Biochemist: The target is a carrier domain-containing protein from Actinomycetes, possibly just one domain of it.

Target sequence: MEDITVVVAELLEQLASARDVAPDAEPSQIIVSSLDQMRFLVGLEERLDVMLDIGDVLPFDLSGRDALVASVRELLAESGVLS

Starting antibody Fv, numbered sequentially along each chain: VH: QVQLPESGPRLVKPSETLSLTCSVSGESVGSSDSLWTWIRQHPGKGLEWIGNIYLERRTSYSPSLKTRLTISIDTSKNQFYLRLNSATAADTAVYYCARQGDEYSDDSYHEDDVYVWGQGTTVTVSS VL: DIVMTQSPLSLPVTPGEPASISCRSSQSLRRSNGISLLDWYLQKPGQSPQLLIYLGSIRASGVPDRFSGSGSGTYFTLKISRVEAEDVGVYYCMQTLTIPKTFGQGTKVEIK

Backbone model:
């Protein structure tokens, strides 16, 4: 399993570049729409080569980079992916 | 210019499956970074968002319809579909296919907005 | 579900006069970055809906500047500075913050 902190940082960099936003911007400035959240989710699944079982609500905490990483780790643990 | 004509049976019997097709032209459903969406308009009640599909992988469904609802894409036909099982009279509506987002815009803040709507197709659920 | 409540539901107008429609949400539509996820749509008679205003206040491409949106959080207003005959139809607000995306019940604007 790749380092989750690195994977999230690289996905944020890709999304920020596509939006012409600073790569060190807060996640809430990079992931704005529900389409952005889908892009992030699909990107995460592709990097980790998994399919995540998400309910009707996207589980990502966009309040800060550490919060986002923590919510991603929680999702992966709940899905049985982390090991 | 994207066009989104809807097609399918106009009359559906109760308990049967409501099935609609959206034929997309002017853009590829398989390669577009957009939300392909179904919305319906009930007689006398207005608009209801049904759900969308992203890149053949991810669907988002209205919770009230989720147990009966399937949205899918066929990239070889450039179409996406609505399937609603166990139809009732409450499913009588004008059904629109739509695209949320505007792939050609450089403004990231409006990608959830419904920019392109089909013409609508009326489905009546009745004996 | 976020409930969207429009007022008034019916709005008879005289051409050349201003018009105002309000939309209230049961929860704040404001994200942490200050942006409110609220759209306005117009459905002209016999047509599909069309986007007028997004993010509470930004006009979609091709929408005349007589249309303006304002508000934030839970209360939003669509204004038409000078109503024209072509502005008749049903106006809907829609929130895009949460699933399901939800619409207001509509405001029918018609010439009196």
């Amino acid at each position: 399993m790749e380092d989750i902190t690195v994977v999230v940082a690289e996905l944020l960099e890709q999304l920020a570049s596509a939006r012409d936003v600073a790569p060190d911007a807060e996640p809430s400035q990079i992931i704005v729409s529900s389409l952005d959240q889908m892009r992030f989710l699909v990107g995460l699944e592709e990097r980790l080569d998994v399919m995540l079982d998400i309910g009707d609500v996207l589980p990502f905490d966009l309040s800060g980079r550490d919060a986002l990483v923590a919510s991603v780790r929680e999702l992966l643990a709940e899905s049985g992916v982390l090991s | 210019q994207v066009q989104l004509p809807e097609s399918g049976p106009r009359l559906v019997k109760p308990s049967e499956t409501l099935s609609l097709t959206c034929s997309v032209s002017g853009e590829s459903v398989g390669s577009s970074d957009s939300l392909w969406t179904w919305i319906r308009q009930h007689p006398g009640k207005g608009l209801e968002w049904i759900g969308n599909i992203y890149l053949e992988r991810r669907t988002s469904y209205s919770p009230s319809l989720k147990t009966r609802l399937t949205i899918s894409i066929d990239t070889s036909k450039n179409q996406f579909y609505l399937r609603l099982n166990s139809a009732t009279a409450a499913d009588t509506a004008v059904y629109y296919c739509a695209r949320q987002g505007d792939e050609y815009s450089d403004d990231s803040y409006h990608e959830d907005d419904v920019y392109v709507w089909g013409q609508g197709t009326t489905v009546t659920v009745s004996s | 579900d976020i409930v969207m409540t429009q007022s008034p539901l019916s709005l008879p107008v005289t051409p050349g006069e201003p018009a105002s429609i309000s939309c209230r949400s049961s929860q704040s539509l404001r994200r942490s970055n200050g942006i409110s996820l609220l759209d306005w749509y117009l459905q002209k008679p016999g047509q599909s809906p069309q986007l007028l205003i997004y993010l509470g206040s930004i006009r979609a491409s091709g929408v005349p500047d007589r249309f303006s949106g304002s508000g934030s959080g839970t209360y939003f207003t669509l204004k038409i500075s000078r109503v024209e005959a072509e502005d008749v139809g049903v106006y809907y607000c829609m929130q895009t913050l949460t699933i399901p995306k939800t619409f207001g019940q509509g405001t029918k604007v018609e010439i009196k």

Where is the site?

Structural biologist: It centres on the target's helical stretch from S34 to E46, with nearby loops and R19. All structures and binding effects here are computed and would need confirming by experiment.

Biochemist: What do heavy-chain S32R and S60N do?

Structural biologist: The starting antibody has no reliable pose, so neither serine has known contacts. The pair is predicted to improve binding and becomes the reference, the best design so far. Heavy-chain R32, in CDR-H1, forms a salt bridge with target E46, and its backbone hydrogen-bonds to target R39. Heavy-chain N60 grazes target M38. Charge pairing may help, though neither substitution is isolated.

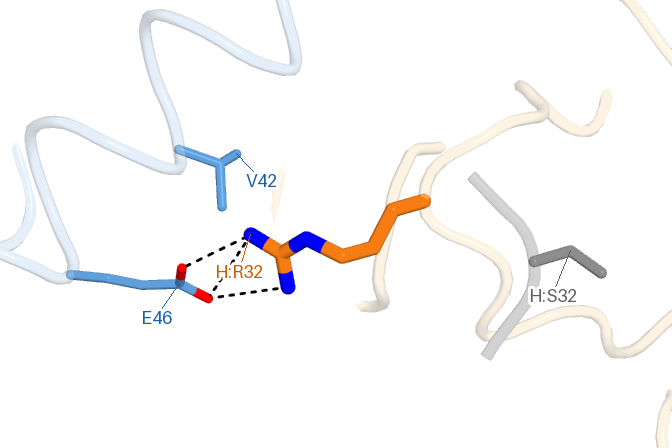
Heavy-chain S32R near target V42 and E46, old binder overlaid on the new pose, with the old side chain gray, the new orange and target residues blue. Only one of the repeated predictions is pictured each time, with dashes for its possible hydrogen bonds; only those that persist from model to model count as bonds in the text.

Biochemist: And heavy-chain L35F, R57L and R58K?

Structural biologist: L35 rests against target S34, L35 and M38. In CDR-H2, R57 meets target V42 and M51, while R58 covers target M38, L41 and V42 and pairs with E45. Computed binding holds level, so the reference stays. Phenylalanine keeps the same partners and lysine keeps the salt bridge, perhaps making lost contacts with target L41 and V42 tolerable.

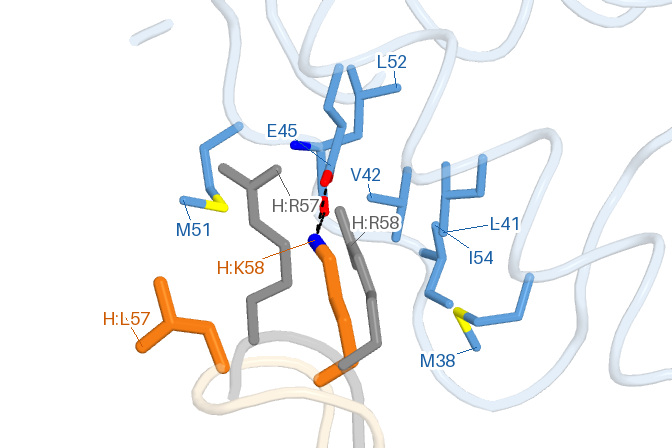
Heavy-chain R58K and R57L near target V42, E45 and M51.

Biochemist: What about heavy-chain R58H and N60L?

Structural biologist: R58 also hydrogen-bonds to the backbone of target L52, whereas N60 only brushes target M38. This design is predicted to bind more tightly and becomes the reference. Histidine hydrogen-bonds to target E45 and retains M38 and L41. Leucine settles against target M38 and L58, plausibly suiting those greasy side chains better than asparagine.

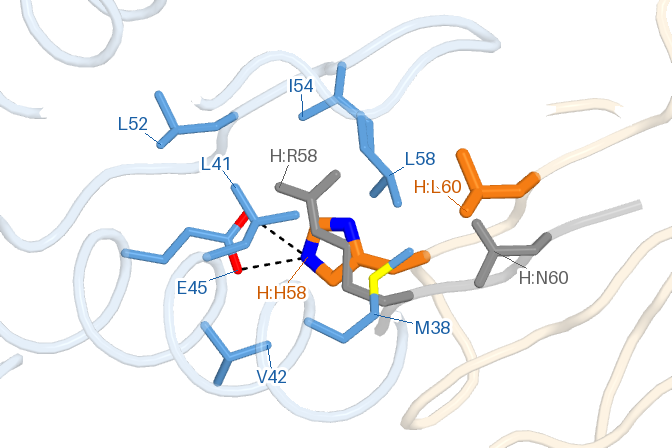
Heavy-chain R58H and N60L near target M38, E45 and L58.

Biochemist: Heavy-chain L35I with light-chain N33L and T96S?

Structural biologist: Heavy-chain L35 touches target S34, L35 and M38. Light-chain N33 meets target S28 and Q29, and light-chain T96 skims target S34. Computed binding goes up, and all three carry forward. Isoleucine loses target M38 and light-chain L33 has no lasting partner. The gain may come from neighbours in CDR-L1, as light-chain R31 reaches target L62 and light-chain I35 reaches target V32.

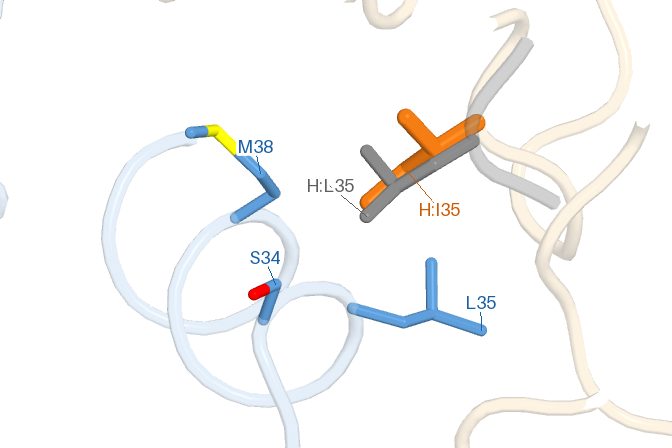
Heavy-chain L35I beside target S34, L35 and M38.

Biochemist: What of reverting with heavy-chain I35L, alongside light-chain L33E?

Structural biologist: Heavy-chain I35 contacts target S34 and L35; light-chain L33 holds nothing steadily. The pair is predicted to improve binding and forms the new reference. Leucine regains target M38, and heavy-chain Y54 meets target R39. Leucine's shape may fit better, but the glutamate could contribute despite lacking a partner.

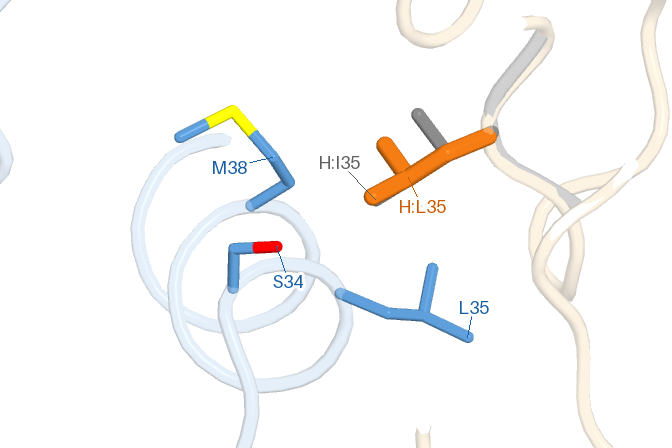
Heavy-chain I35L beside target S34, L35 and M38.

Biochemist: How about light-chain S32P, L37I and L97I?

Structural biologist: These sit by target S28, V32 and L58 respectively, the last only loosely. Computed binding goes down, so they are dropped. Proline meets target S63 instead, isoleucine at 37 scarcely reaches target V32, and light-chain R31 and I35 lose contacts. Proline's rigid ring may reshape CDR-L1.

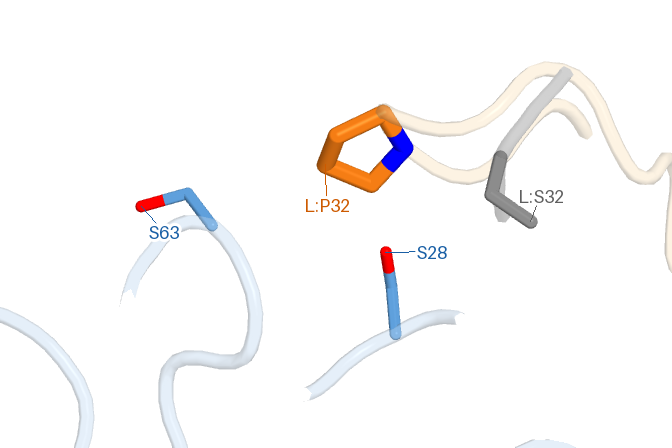
Light-chain S32P with target S28 and S63, old binder overlaid on the new pose.

Biochemist: In CDR-H3, heavy-chain S108T and H110K?

Structural biologist: S108 has no stable partner, and H110 lies against target R19. Predicted binding is essentially unchanged, and the reference stands. Threonine stays free, while lysine approaches the like-charged target R39, apparently at little cost.

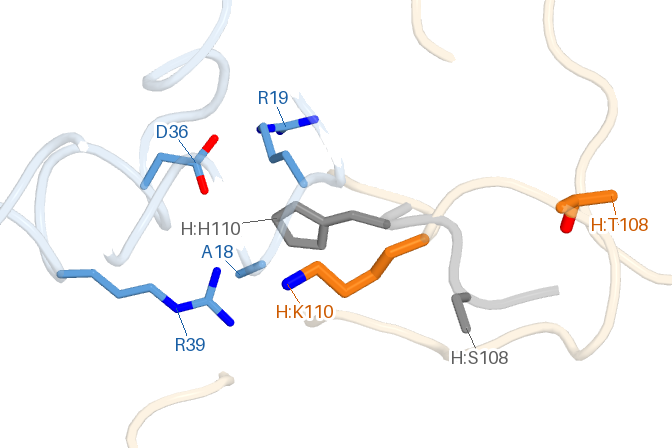
Heavy-chain H110K and S108T near target R19, D36 and R39.

Biochemist: And heavy-chain H110K with light-chain K101Y?

Structural biologist: The histidine touches target R19, and light-chain K101 hydrogen-bonds to target S34. The design is predicted to bind about as well and is not adopted. Heavy-chain K110 finds no partner. Tyrosine preserves the hydrogen bond, suggesting that it needs no charge.

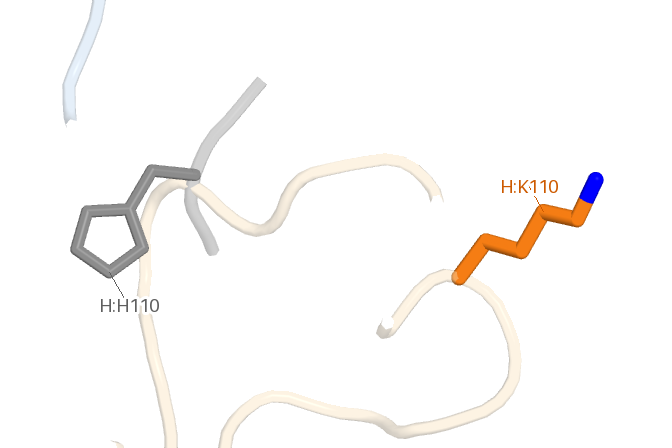
Heavy-chain H110K, old binder overlaid on the new pose, with no target residue close enough to draw.

Biochemist: Heavy-chain S34A and D106S?

Structural biologist: S34 grazes target L35, and D106 makes no lasting contact. The reference remains, with no real change in computed binding. The replacements are equally peripheral, which probably explains the tolerance.

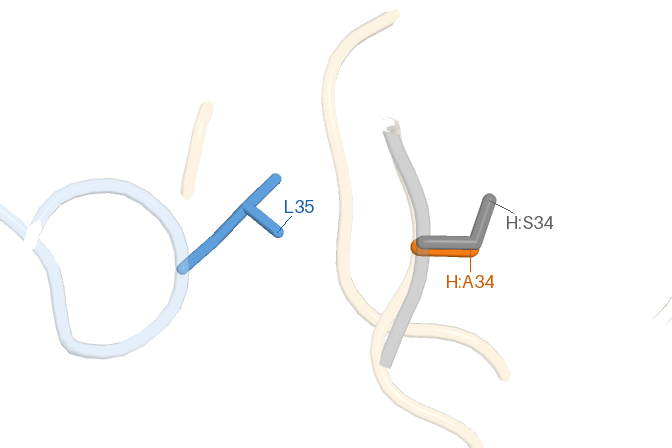
Heavy-chain S34A beside target L35.

Biochemist: What happens with heavy-chain R32G and Q100N?

Structural biologist: R32 engages target E46 and R39, while Q100 skims target S33, S34 and L35. Computed binding stays about the same, and neither is kept. Both positions lose their contacts, so the salt bridge to target E46 seems dispensable by this stage.

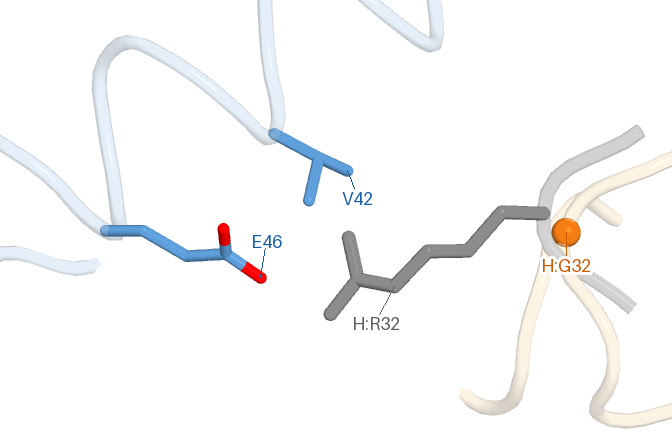
Heavy-chain R32G near target V42 and E46.

Biochemist: Heavy-chain R57I with light-chain R31H?

Structural biologist: In this reference, heavy-chain R57 pairs with target E45 and leans on M51. Light-chain R31 contacts target S28, L62 and the V32 backbone. The substitutions are predicted to impair binding and are discarded. Isoleucine loses the salt bridge; histidine makes new hydrogen bonds but loses target L62. Either could matter. The earlier heavy-chain R57L was tolerated, perhaps because position 58 then supplied the salt bridge.

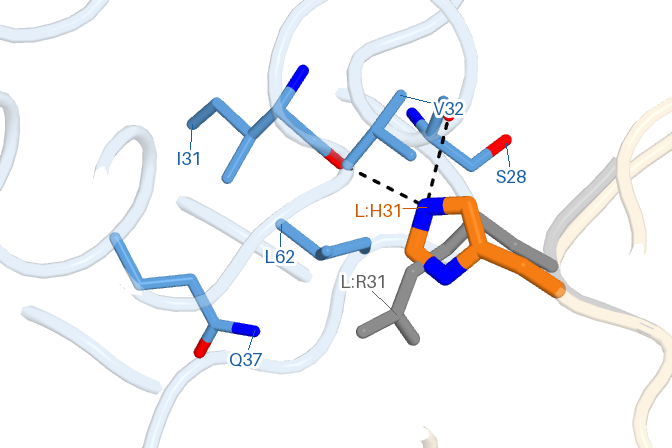
Light-chain R31H among target S28, I31, V32 and L62.

Biochemist: And heavy-chain R57N and D102N with light-chain L37F?

Structural biologist: Heavy-chain R57 and D102 form salt bridges with target E45 and R39 respectively, and light-chain L37 rests on target V32. This design is predicted to bind far more weakly, leaving the reference in place. Phenylalanine keeps its contact, but both salt bridges vanish. Their combined loss is a likely cause.

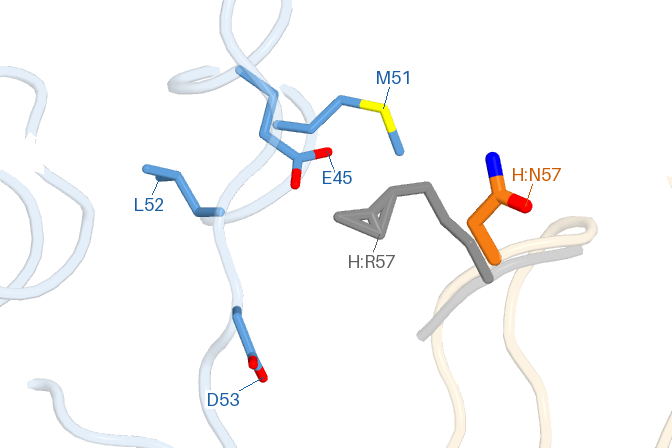
Heavy-chain R57N near target E45 and M51.

Biochemist: Heavy-chain Y104R with light-chain I99V?

Structural biologist: The tyrosine has no steady partner, and the isoleucine touches target L58. Computed binding hardly moves, so the reference holds. Arginine just reaches target A18, and the shorter valine loses target L58, a contact that appears expendable.

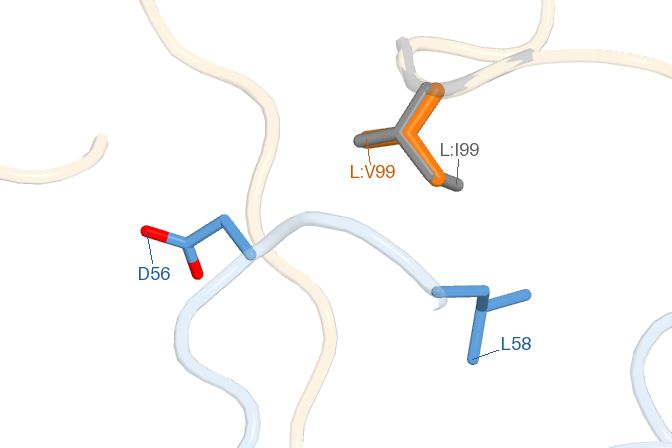
Light-chain I99V near target D56 and L58.

Biochemist: What about heavy-chain D112S with light-chain S32P and L37M?

Structural biologist: Heavy-chain D112 pairs with target R19 but lies near the like-charged target D36. The light-chain residues meet target S28 and V32. Computed binding goes down, and the design is set aside. Serine trades the salt bridge for a hydrogen bond. Proline again meets target S63 and the contacts with target V32 thin out, so a disturbed CDR-L1 may be responsible.

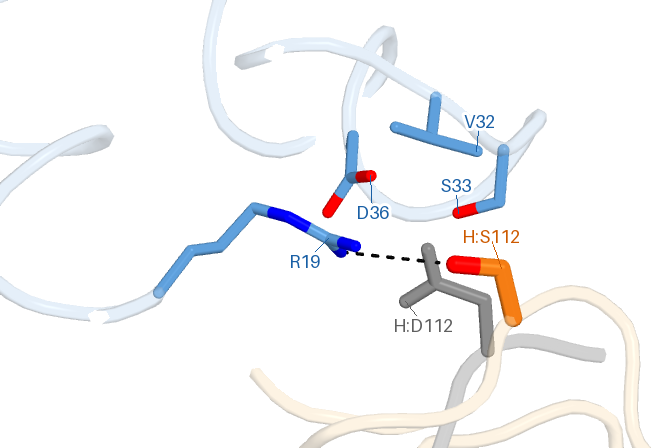
Heavy-chain D112S among target R19, S33 and D36.

Biochemist: Heavy-chain L35N, Y54F and Y61V?

Structural biologist: L35 contacts target S34, L35 and M38, and Y54 spans target L35, M38, R39 and V42. The Y61 backbone hydrogen-bonds to target D56. Together they are predicted to impair binding and are not retained. Phenylalanine keeps the same partners, valine loses the hydrogen bond, and asparagine makes only glancing contact, probably being too polar for this patch.

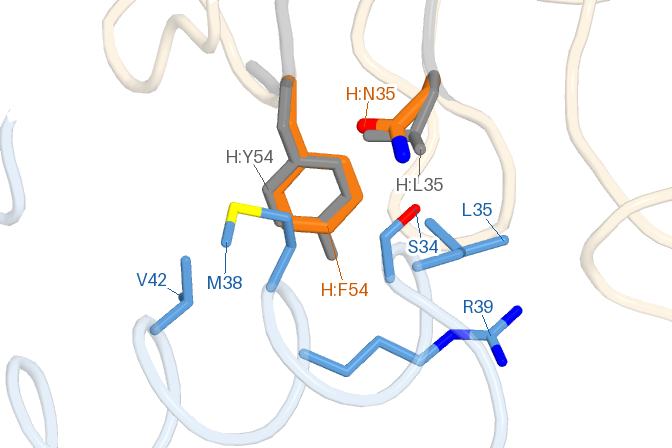
Heavy-chain Y54F and L35N against target L35, M38, R39 and V42.

Biochemist: And heavy-chain Y61L with light-chain I35T and L55T?

Structural biologist: Heavy-chain Y61 bonds to target D56. Light-chain I35 lies against target V32, which light-chain L55 brushes. Computed binding goes down sharply, so the reference stays. Both threonines lose contact, the hydrogen bond disappears, and heavy-chain D112 loses target R19. That hydrogen bond also vanishes with H110K and K101Y at no predicted cost, so uncovering target V32 may matter more.

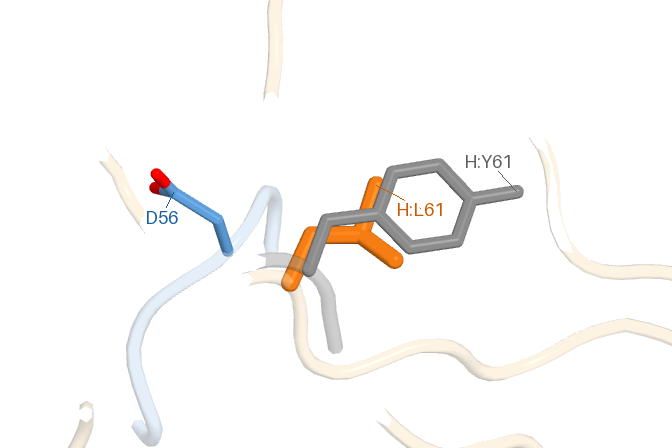
Heavy-chain Y61L beside target D56.

Biochemist: Which design is best overall?

Structural biologist: The one carrying heavy-chain S32R, R58H and S60L with light-chain N33E and T96S. It has a confidently modelled interface and is predicted to bind far more tightly than the start.

Its sequences: VH: QVQLPESGPRLVKPSETLSLTCSVSGESVGSRDSLWTWIRQHPGKGLEWIGNIYLERHTLYSPSLKTRLTISIDTSKNQFYLRLNSATAADTAVYYCARQGDEYSDDSYHEDDVYVWGQGTTVTVSS VL: DIVMTQSPLSLPVTPGEPASISCRSSQSLRRSEGISLLDWYLQKPGQSPQLLIYLGSIRASGVPDRFSGSGSGTYFTLKISRVEAEDVGVYYCMQSLTIPKTFGQGTKVEIK

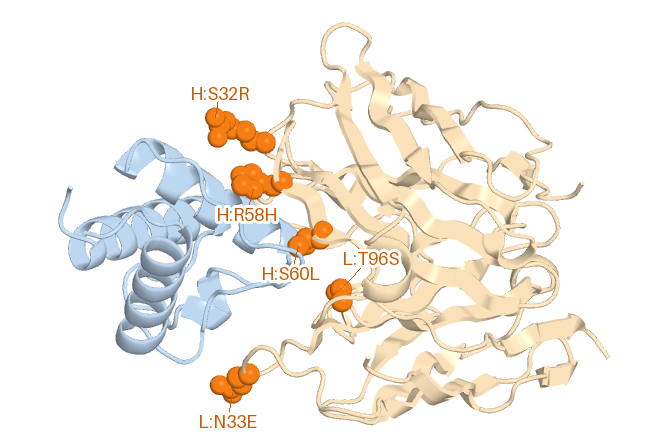
The final complex, target pale blue and binder pale orange, with side chains that differ from the start as orange spheres.

Biochemist: So what does this target want from a binder?

Structural biologist: The predictions favor a hydrophobic centre bordered by complementary charges, though grouped substitutions leave individual roles inferred. Leucine at heavy-chain 35 and an aromatic ring at 54 cover target L35 and M38, while leucine at heavy-chain 60 reaches target L58. Light-chain I35 and L37 give target V32 nonpolar cover, with light-chain R31 alongside.

Around these, heavy-chain R57 and H58 meet target E45, heavy-chain D33 and D102 pair with target R39, heavy-chain D112 with target R19, and heavy-chain K66 with target D56.

The predictions argue against proline at light-chain 32, small polar residues at position 35 of either chain, and removing the salt bridges at heavy-chain 57 and 102 together.